Refining a minibinder against an alanyl tRNA synthetase-related protein

The target, an alanyl tRNA synthetase-related protein from Gammaproteobacteria: MERAFWNTPYLSSLDARVLSIEGRDVVISPTIFFAESGGQESDQGRINRIDVSQATVADDRIIYRLAEEPDFAVGDLVSVEIDWPRRYALMRLHFAAEIVLELFYKKFPALEKIGAHISQSKARIDFALMGNISQYFPEILQDVEQLVAADLPIESRFTDAERLRRCWYIEGFSEVPCGGTHLRTTGEVGRIRLKRNNIGAHKERVEIYLVD

The starting minibinder, 65 residues long: FNEDLLDSEERFEVYMEELEEAFEELGDEEKYRQARRDYSRLFIFGDGSFNSKSGLQEFIEERLQ

Predicted starting complex, target first:
């Protein structure tokens, strides 16, 4: 299965071949349609104009459950379409979270992340930290604003093409293992707002919102 | 115990415990901390390929070399 969302992350539609069908469950290749991962919501969209009700990763495949029985067969060429405003919001929040996380790690080398989630409306990062994490927000936000204003290229690389290991790299900032769908530049993150929630003893949540 | 029945947060917790156990005998805190940070990113921000036991085991093998 070819994951076109890595090489062409700004593509919101393409034609794909049907590799398998089992009831309402289909596998296609290439695909631009990102499945729900451990901490990031899936895309929303359609295959051959039939709504996708669920996308899940199984081994090296993504299985798409259609809202209706497919009107196509194995080997057919089908259209794949995703909701672009949703995808772009997810990409911006994903990378906002990556930057915020990396900035916290640079300031606190022993800091432990204990959770994170990316939705269309916000991102969150949970830290094991004693004290109030919001005291660091002005400093973090200033550094984020500097990266956004610099509009630096974000390079997505294979670190091991045979094992499909990927990273993102920003010159003068960081190189980090990550297999997500990334923005082209730091400027596209735009303005963000941070909000603190305490979620238990020594558990601090940072919520990240886009400000457009 | 069927991993396919766990939600993503439950699976993350189980896999992070397995990662810690795999590095426990190594005795290298810095190597464990870096592996933990990298795996957590790959699980949460990746394409879902590390959301399986086989994905976790492959990561562990690569990092313990």
């Amino acid at each position: 299965m070819e994951r076109a969302f890595w090489n062409t992350p700004y593509l919101s539609s393409l034609d794909a071949r049907v590799l398998s069908i089992e009831g309402r469950d289909v596998v296609i290749s290439p695909t631009i349609f990102f499945a729900e991962s451990g901490g990031q919501e899936s895309d929303q969209g359609r295959i051959n104009r039939i709504d996708v009700s669920q996308a899940t990763v199984a081994d090296d495949r993504i299985i798409y459950r259609l809202a209706e029985e497919p009107d196509f067969a194995v080997g057919d060429l089908v259209s794949v379409e995703i909701d672009w405003p949703r995808r772009y919001a997810l990409m911006r929040l994903h990378f906002a979270a990556e930057i915020v996380l990396e900035l916290f790690y640079k300031k606190f080398p022993a800091l432990e992340k204990i959770g994170a989630h990316i939705s269309q409306s916000k991102a969150r990062i949970d830290f094991a930290l004693m004290g109030n994490i919001s005291q660091y927000f002005p400093e973090i936000l200033q550094d984020v604003e500097q990266l956004v204003a610099a509009d630096l290229p974000i390079e997505s690389r294979f670190t091991d093409a045979e094992r499909l290991r990927r990273c993102w790299y920003i010159e003068g900032f960081s190189e980090v293992p990550c297999g997500g769908t990334h923005l082209r530049t730091t400027g596209e993150v735009g303005r963000i707002r941070l909000k603190r929630n305490n979620i238990g003893a020594h558990k601090e949540r940072v919520e990240i919102y886009l400000v457009d | 115990f069927n991993e396919d029945l766990l939600d993503s947060e439950e699976r993350f917790e189980v896999y992070m415990e397995e990662l810690e156990e795999a590095f426990e005998e190594l005795g290298d805190e810095e190597k464990y901390r870096q592996a933990r940070r990298d795996y957590s990113r790959l699980f949460i921000f990746g394409d879902g390929s590390f959301n399986s036991k086989s994905g976790l085991q492959e990561f562990i093998e690569e990092r313990l070399q």

The site combines a target helix running from His94 to Tyr105, a strand around Ala116, and several loops, some rich in glycine. The binder lays its second helix across this surface, with further contacts from the following loop and its first and third helices. All structures and outcomes here are computed, and none has been checked by experiment. Each candidate is compared with the parent sequence, the best design so far.

The first candidate is R37Y+G48W. In the binder's second helix, Arg37 rests against target Tyr105 and hydrogen-bonds to the backbone of Pro109 and Leu111, while loop residue Gly48 grazes target Ser37 and Val57. The modelled interaction gets much weaker, with no reliable binding pose. Tyrosine may fit poorly, or the loop may lack room for tryptophan.

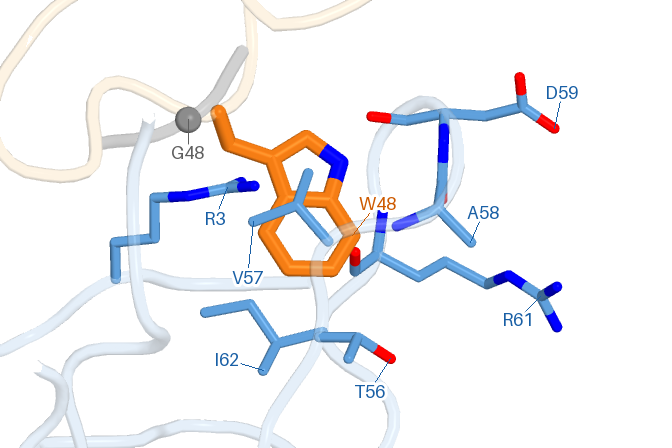
G48W near target Arg3, Val57 and Asp59, with the old side chain gray, the new one orange and target residues blue. The close-ups each come from a single predicted structure, whose polar contacts are dashed; the text counts only contacts that most of the models share.

D38L+R41L+F43W+I44V alters the same helix. Binder Asp38 touches target Pro177, and Arg41 forms salt bridges with target Glu98 and Glu102. Binder Phe43 and Ile44 make backbone hydrogen bonds to target Gly38 and Gly39, respectively. Predicted binding weakens sharply, leaving the binder's placement uncertain. Leucine cannot pair with the glutamates, a plausible cost, though any of the changes could contribute.

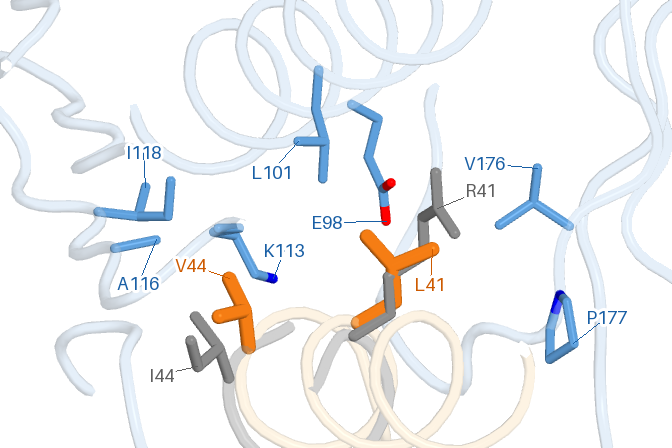
R41L and I44V with target Glu98, Leu101, Lys113 and Ala116.

Next is E9F+R33P+F43D+F50A. Binder Glu9 pairs with target Arg124, Arg33 brushes target Pro109 and Ala110, and the phenylalanines lie against target Gly38 and Arg165. The result is a far weaker modelled interaction with no dependable contacts. Lost charge pairing, lost aromatic surface and a helix-disrupting proline are all possible causes.

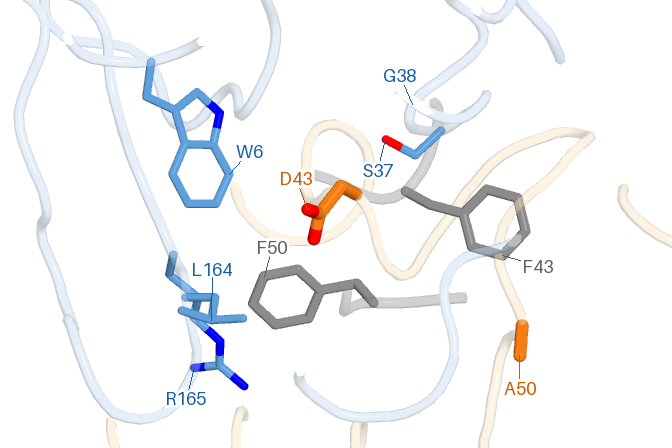
F43D and F50A with target Gly38, Leu164 and Arg165.

R36K+R41D+L42I+G46N replaces the glutamate-pairing Arg41 again. Binder Arg36 also contacts target Glu112, Leu42 meets target Pro177 and Cys178, and the Gly46 backbone bonds to target Ser37. The modelled interaction becomes much weaker, and no clear pose emerges. Aspartate at position 41 would face two acidic side chains, making repulsion a likely contributor.

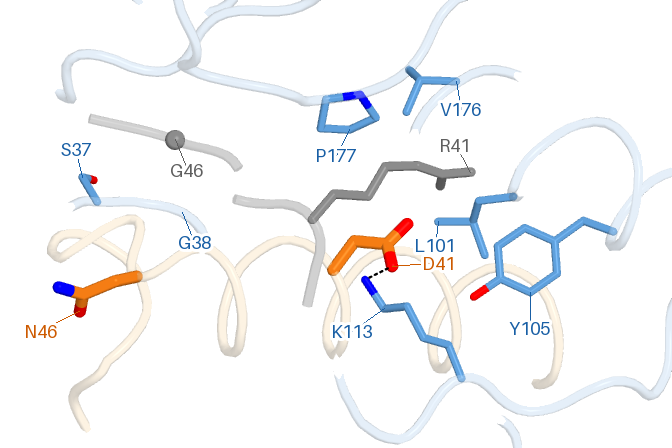
R41D and G46N with target Ser37, Leu101 and Tyr105.

R37Q+F43E changes the binder's arginine beside target Tyr105 and its ring over target Gly38. Predicted binding is far weaker, without a trustworthy pose. A glutamate may sit badly against exposed backbone that a flat ring can cover, but this pair does not separate the two changes.

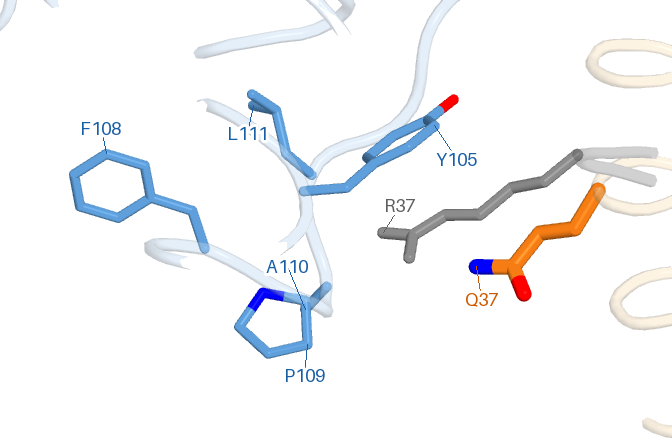
R37Q with target Tyr105, Pro109 and Leu111.

R33L+L42I replaces binder Arg33, at the fringe of target Pro109 and Ala110, and Leu42, against target Pro177 and Cys178. The modelled interaction gets stronger, and this becomes the parent sequence. Leu33 settles against target Ala110, whereas Ile42 only skims Pro177. Binder Arg36 gains a hydrogen bond to the target's Ala110 backbone and Phe50 reaches target Leu164, although Arg37 loses its bond to Leu111. Leucine plausibly suits the small nonpolar patch, but neither change is tested alone.

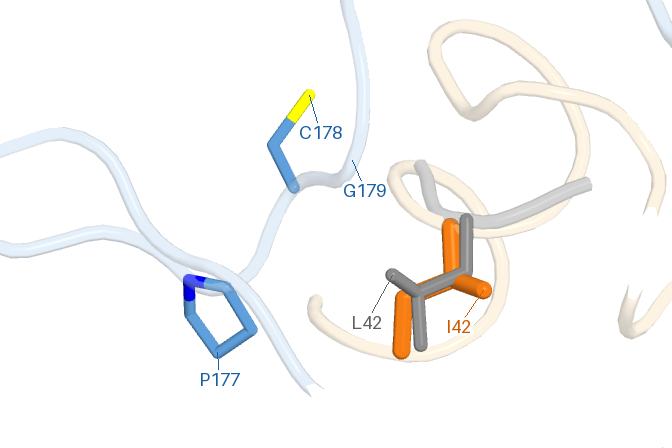
L42I with target Pro177, Cys178 and Gly179.

G46A+N51D+E58M+R63P covers the binder's loop and third helix. Gly46 bonds to target Ser37, Glu58 now pairs with target Arg163, and binder Asn51 and Arg63 make only glancing contact. The modelled interaction weakens greatly, and the pose is unresolved. Alanine could crowd the turn, methionine removes a charge, and proline could distort the helix.

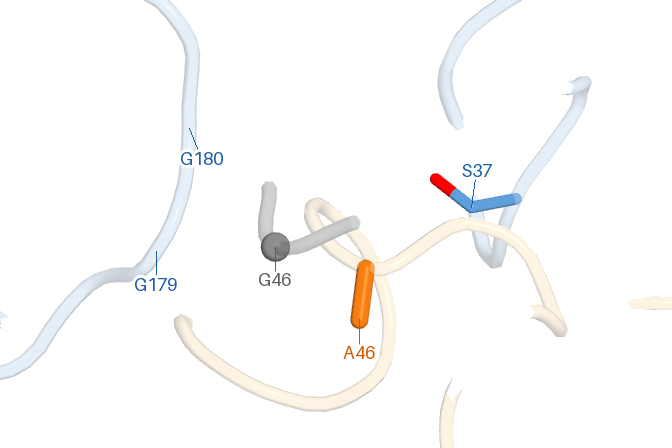
G46A with target Ser37, Gly179 and Gly180.

F12I+F45I exchanges two binder rings for branched side chains. Phe12, in the first helix, touches target Ile114, while Phe45 nestles among target His94, Ala97, Glu98, Leu101, Ile118 and Cys178. A much weaker predicted interaction follows, with no credible pose. Isoleucine probably cannot fill the pocket around position 45, though position 12 may matter too.

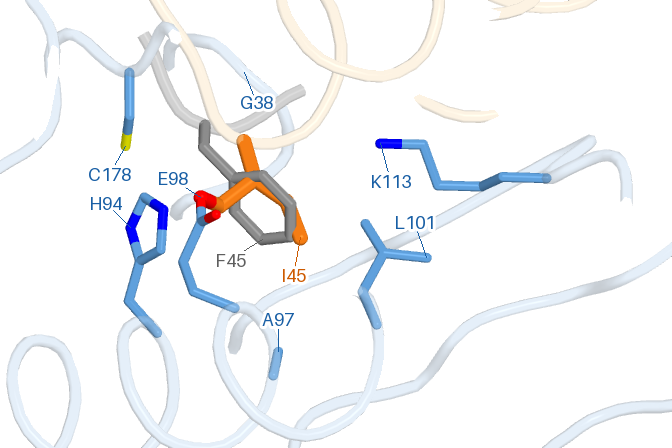
F45I with target His94, Ala97, Glu98 and Leu101.

In I44W+F59A, binder Ile44 starts out against target Gly39 and Ala116, and Phe59 scarcely reaches target Arg165. Predicted binding gets far weaker, and the binder cannot be placed reliably. Tryptophan may be too large for this space, and alanine may undermine the third helix's own packing.

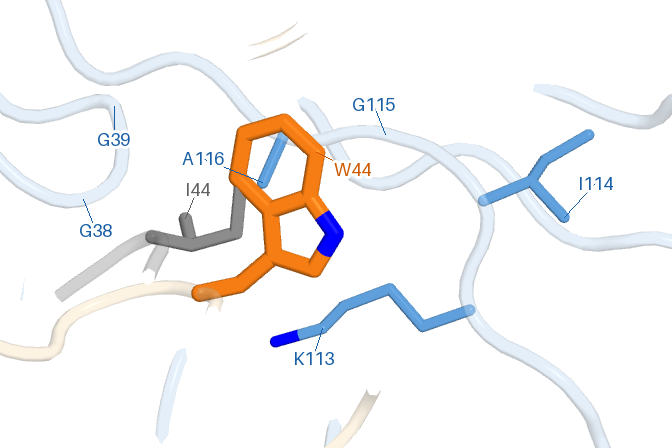
I44W with target Gly39, Lys113 and Ala116.

R37Q now comes alone, replacing the arginine that lies on target Tyr105 and bonds to the Pro109 backbone. The modelled interaction gets weaker. Glutamine keeps both contacts, and binder Asp47 adds one with target Phe34, so the contacts do not explain the decline.

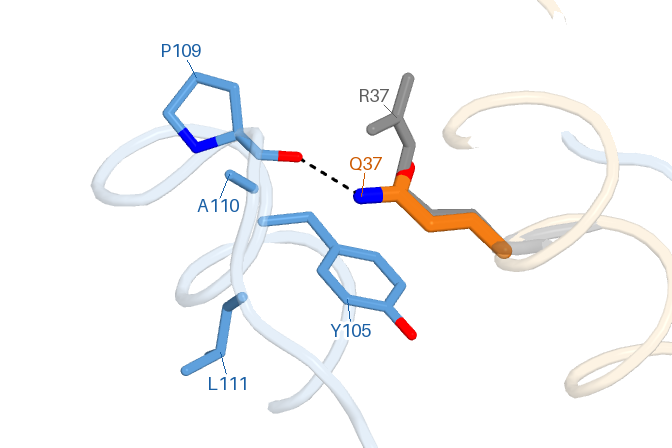
R37Q with target Tyr105, Pro109 and Ala110.

R37Q+D47N+S49E+S52N combines that change with others in the binder's loop. Asp47 pairs with target Arg3 and touches Trp6, binder Ser49 makes only passing contact, and Ser52 has no lasting partner. The modelled interaction strengthens, and all four changes enter the parent sequence. Asn47 gives up the salt bridge but lies against target Phe5 and Gly180, hydrogen-bonding to Trp6 and the Gly180 backbone. Glu49 also meets target Trp6, while Asn52 stays free. Some contacts lapse, including binder Arg41's salt bridge to target Glu98. Since R37Q alone is unfavorable, the gain probably comes from the loop, perhaps because a neutral amide can both donate and accept hydrogen bonds there.

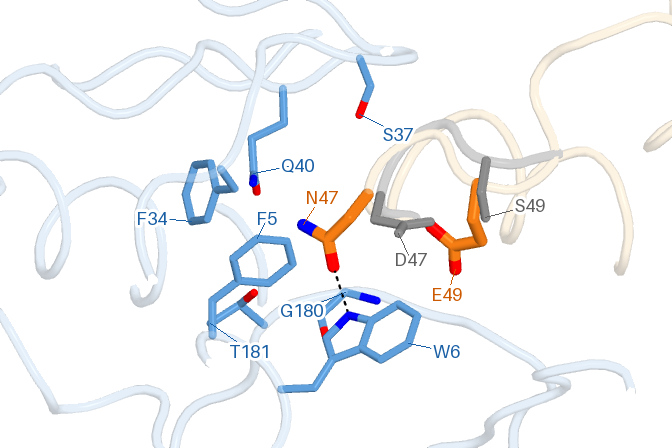
D47N and S49E with target Phe5, Trp6 and Gly180.

F43S+F59Q puts polar side chains in place of binder Phe43, which covers target Gly38, and Phe59, at the edge of target Arg165. The predicted interaction is much weaker and has no well-defined pose. The rings may support the binder's fold as well as its interface.

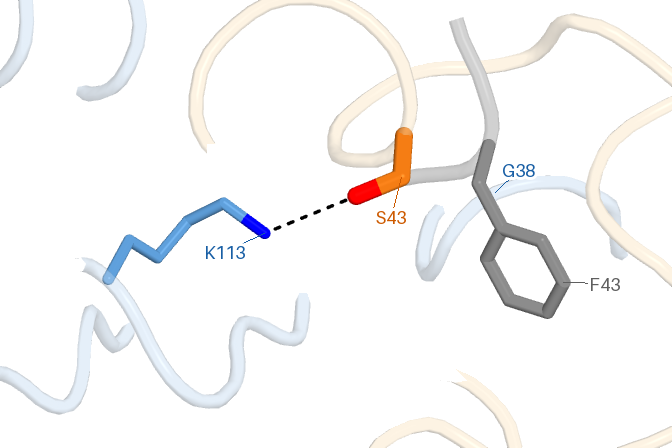
F43S with target Gly38 and Lys113.

R36W+D38I+N47V+E62Q spans the site. Binder Arg36 and Asp38 touch target Glu112 and Pro177, respectively, Asn47 bonds to target Trp6 and Gly180, and Glu62 pairs with target Arg163 and Arg165. Modelled binding weakens steeply, leaving no reliable contacts. Valine has no side-chain hydrogen bonding and glutamine has no charge, so lost polar pairing is one reasonable explanation.

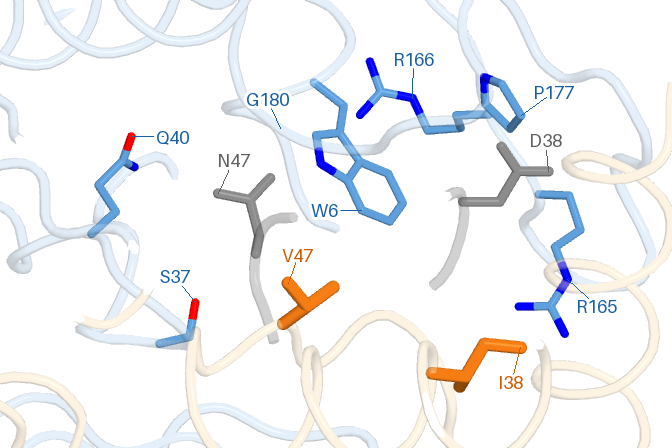
N47V and D38I with target Trp6, Pro177 and Gly180.

I44T changes a single binder residue, which touches target Ala116 and shares a backbone hydrogen bond with Gly39. The modelled interaction gets stronger, giving a new parent sequence. Thr44 keeps the Ala116 contact and bonds to target Lys113 instead of Gly39. Binder Phe12 regains target Ile114 and Gln37 bonds to the target's Leu111 backbone, while binder Ser8 and Gly46 lose hydrogen bonds. Threonine seems to suit this mixed surface by offering a methyl group to the alanine and a hydroxyl to the lysine.

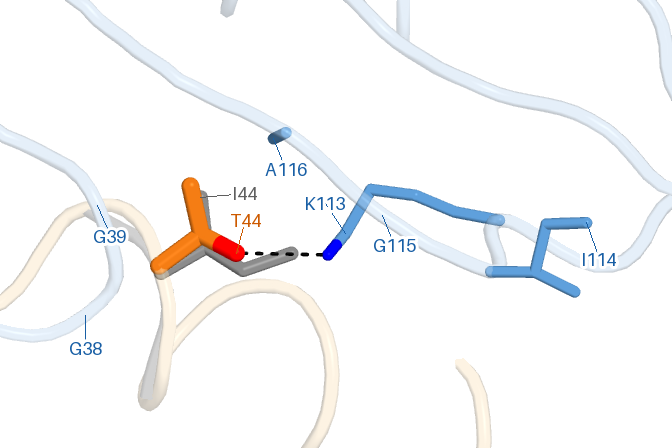
I44T with target Gly39, Lys113 and Ala116.

T44S+F50W alters that threonine, between target Lys113 and Ala116, along with binder Phe50, which leans on target Leu164 and Arg165. Predicted binding becomes far weaker, with no convincing pose. Serine lacks the methyl group and tryptophan adds bulk, and either could spoil the fit.

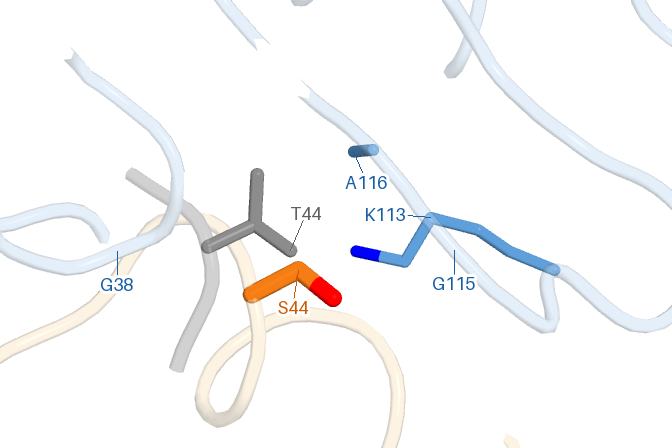
T44S with target Lys113 and Ala116.

F12K+F50Y changes the binder rings resting on target Ile114 and on Leu164 and Arg165. The modelled interaction is much weaker, and its geometry is uncertain. Lysine may be a poor partner for nonpolar Ile114, although tyrosine's added hydroxyl could also interfere.

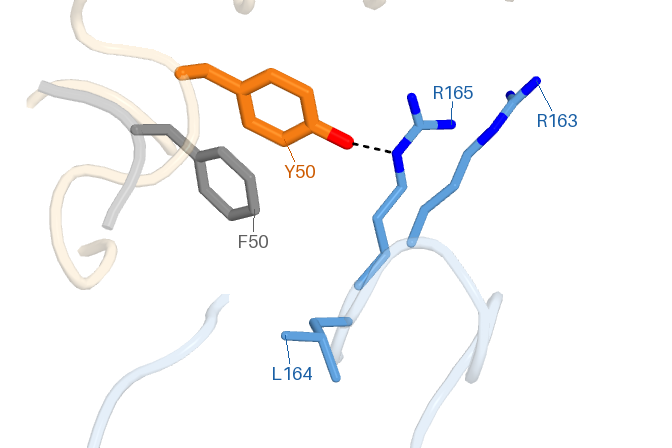
F50Y with target Arg163, Leu164 and Arg165.

F12K+N47D replaces the ring on target Ile114 and the amide that touches target Phe5 and Gly180 and bonds to Trp6. The modelled interaction gets far weaker. Lys12 only brushes target Lys113 through Gly115, Asp47 hardly reaches target Ser37 and Leu164, and binder Ser40 loses a hydrogen bond to Lys113. Both positions seem to favor uncharged residues here, though their effects cannot be separated.

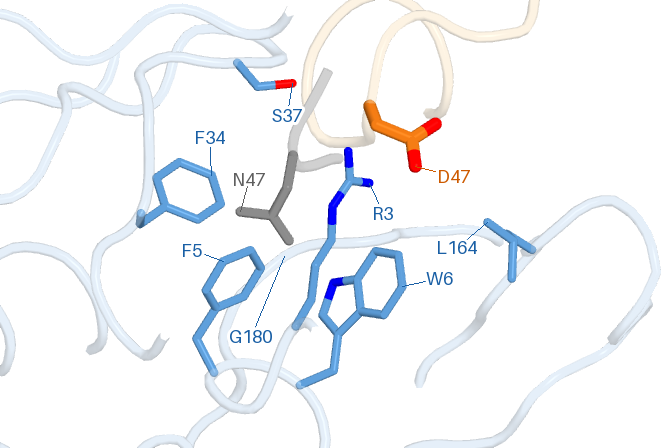
N47D with target Phe5, Trp6, Ser37 and Gly180.

The best design overall carries R33L+R37Q+L42I+I44T+D47N+S49E+S52N. Its interface is confidently predicted, and its modelled interaction is far stronger than the starting design's.

Its sequence is: FNEDLLDSEERFEVYMEELEEAFEELGDEEKYLQARQDYSRIFTFGNGEFNNKSGLQEFIEERLQ

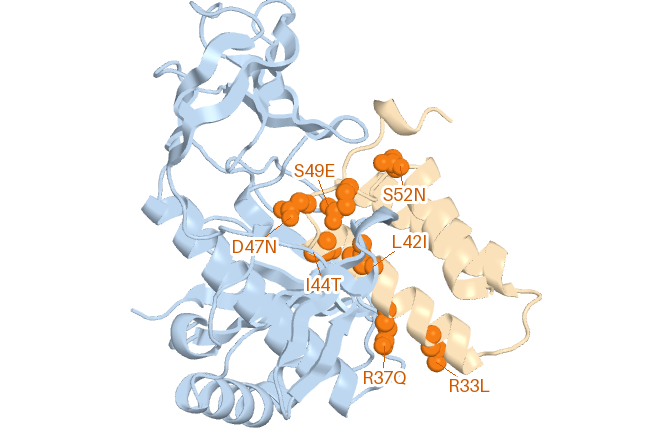
The final complex, with the target pale blue, the binder pale orange and side chains that differ from the start as orange spheres.

The predictions favor a binder whose second helix carries the interface, with Phe45 in the pocket by target His94 and Ile118, Arg41 against target Glu98 and Glu102, and Phe43 over target Gly38. Around these, they favor binder Phe12 and Phe50 on target Ile114 and Leu164, and acidic residues at binder positions 9, 58 and 62 facing target arginines. These preferences rest on contacts and on changes made in groups.

The clearest individual gain is threonine at binder position 44, serving both target Lys113 and Ala116. Leucine at 33 and a loop with Asn47 and Glu49 beside target Trp6 belong to favored combinations. Binder Gln37 is carried along, although arginine does better in the direct comparison. The predictions argue against combinations that strip the aromatic rings, remove the positive charge at 41, put tryptophan at 44 or 48, or introduce proline into the helices.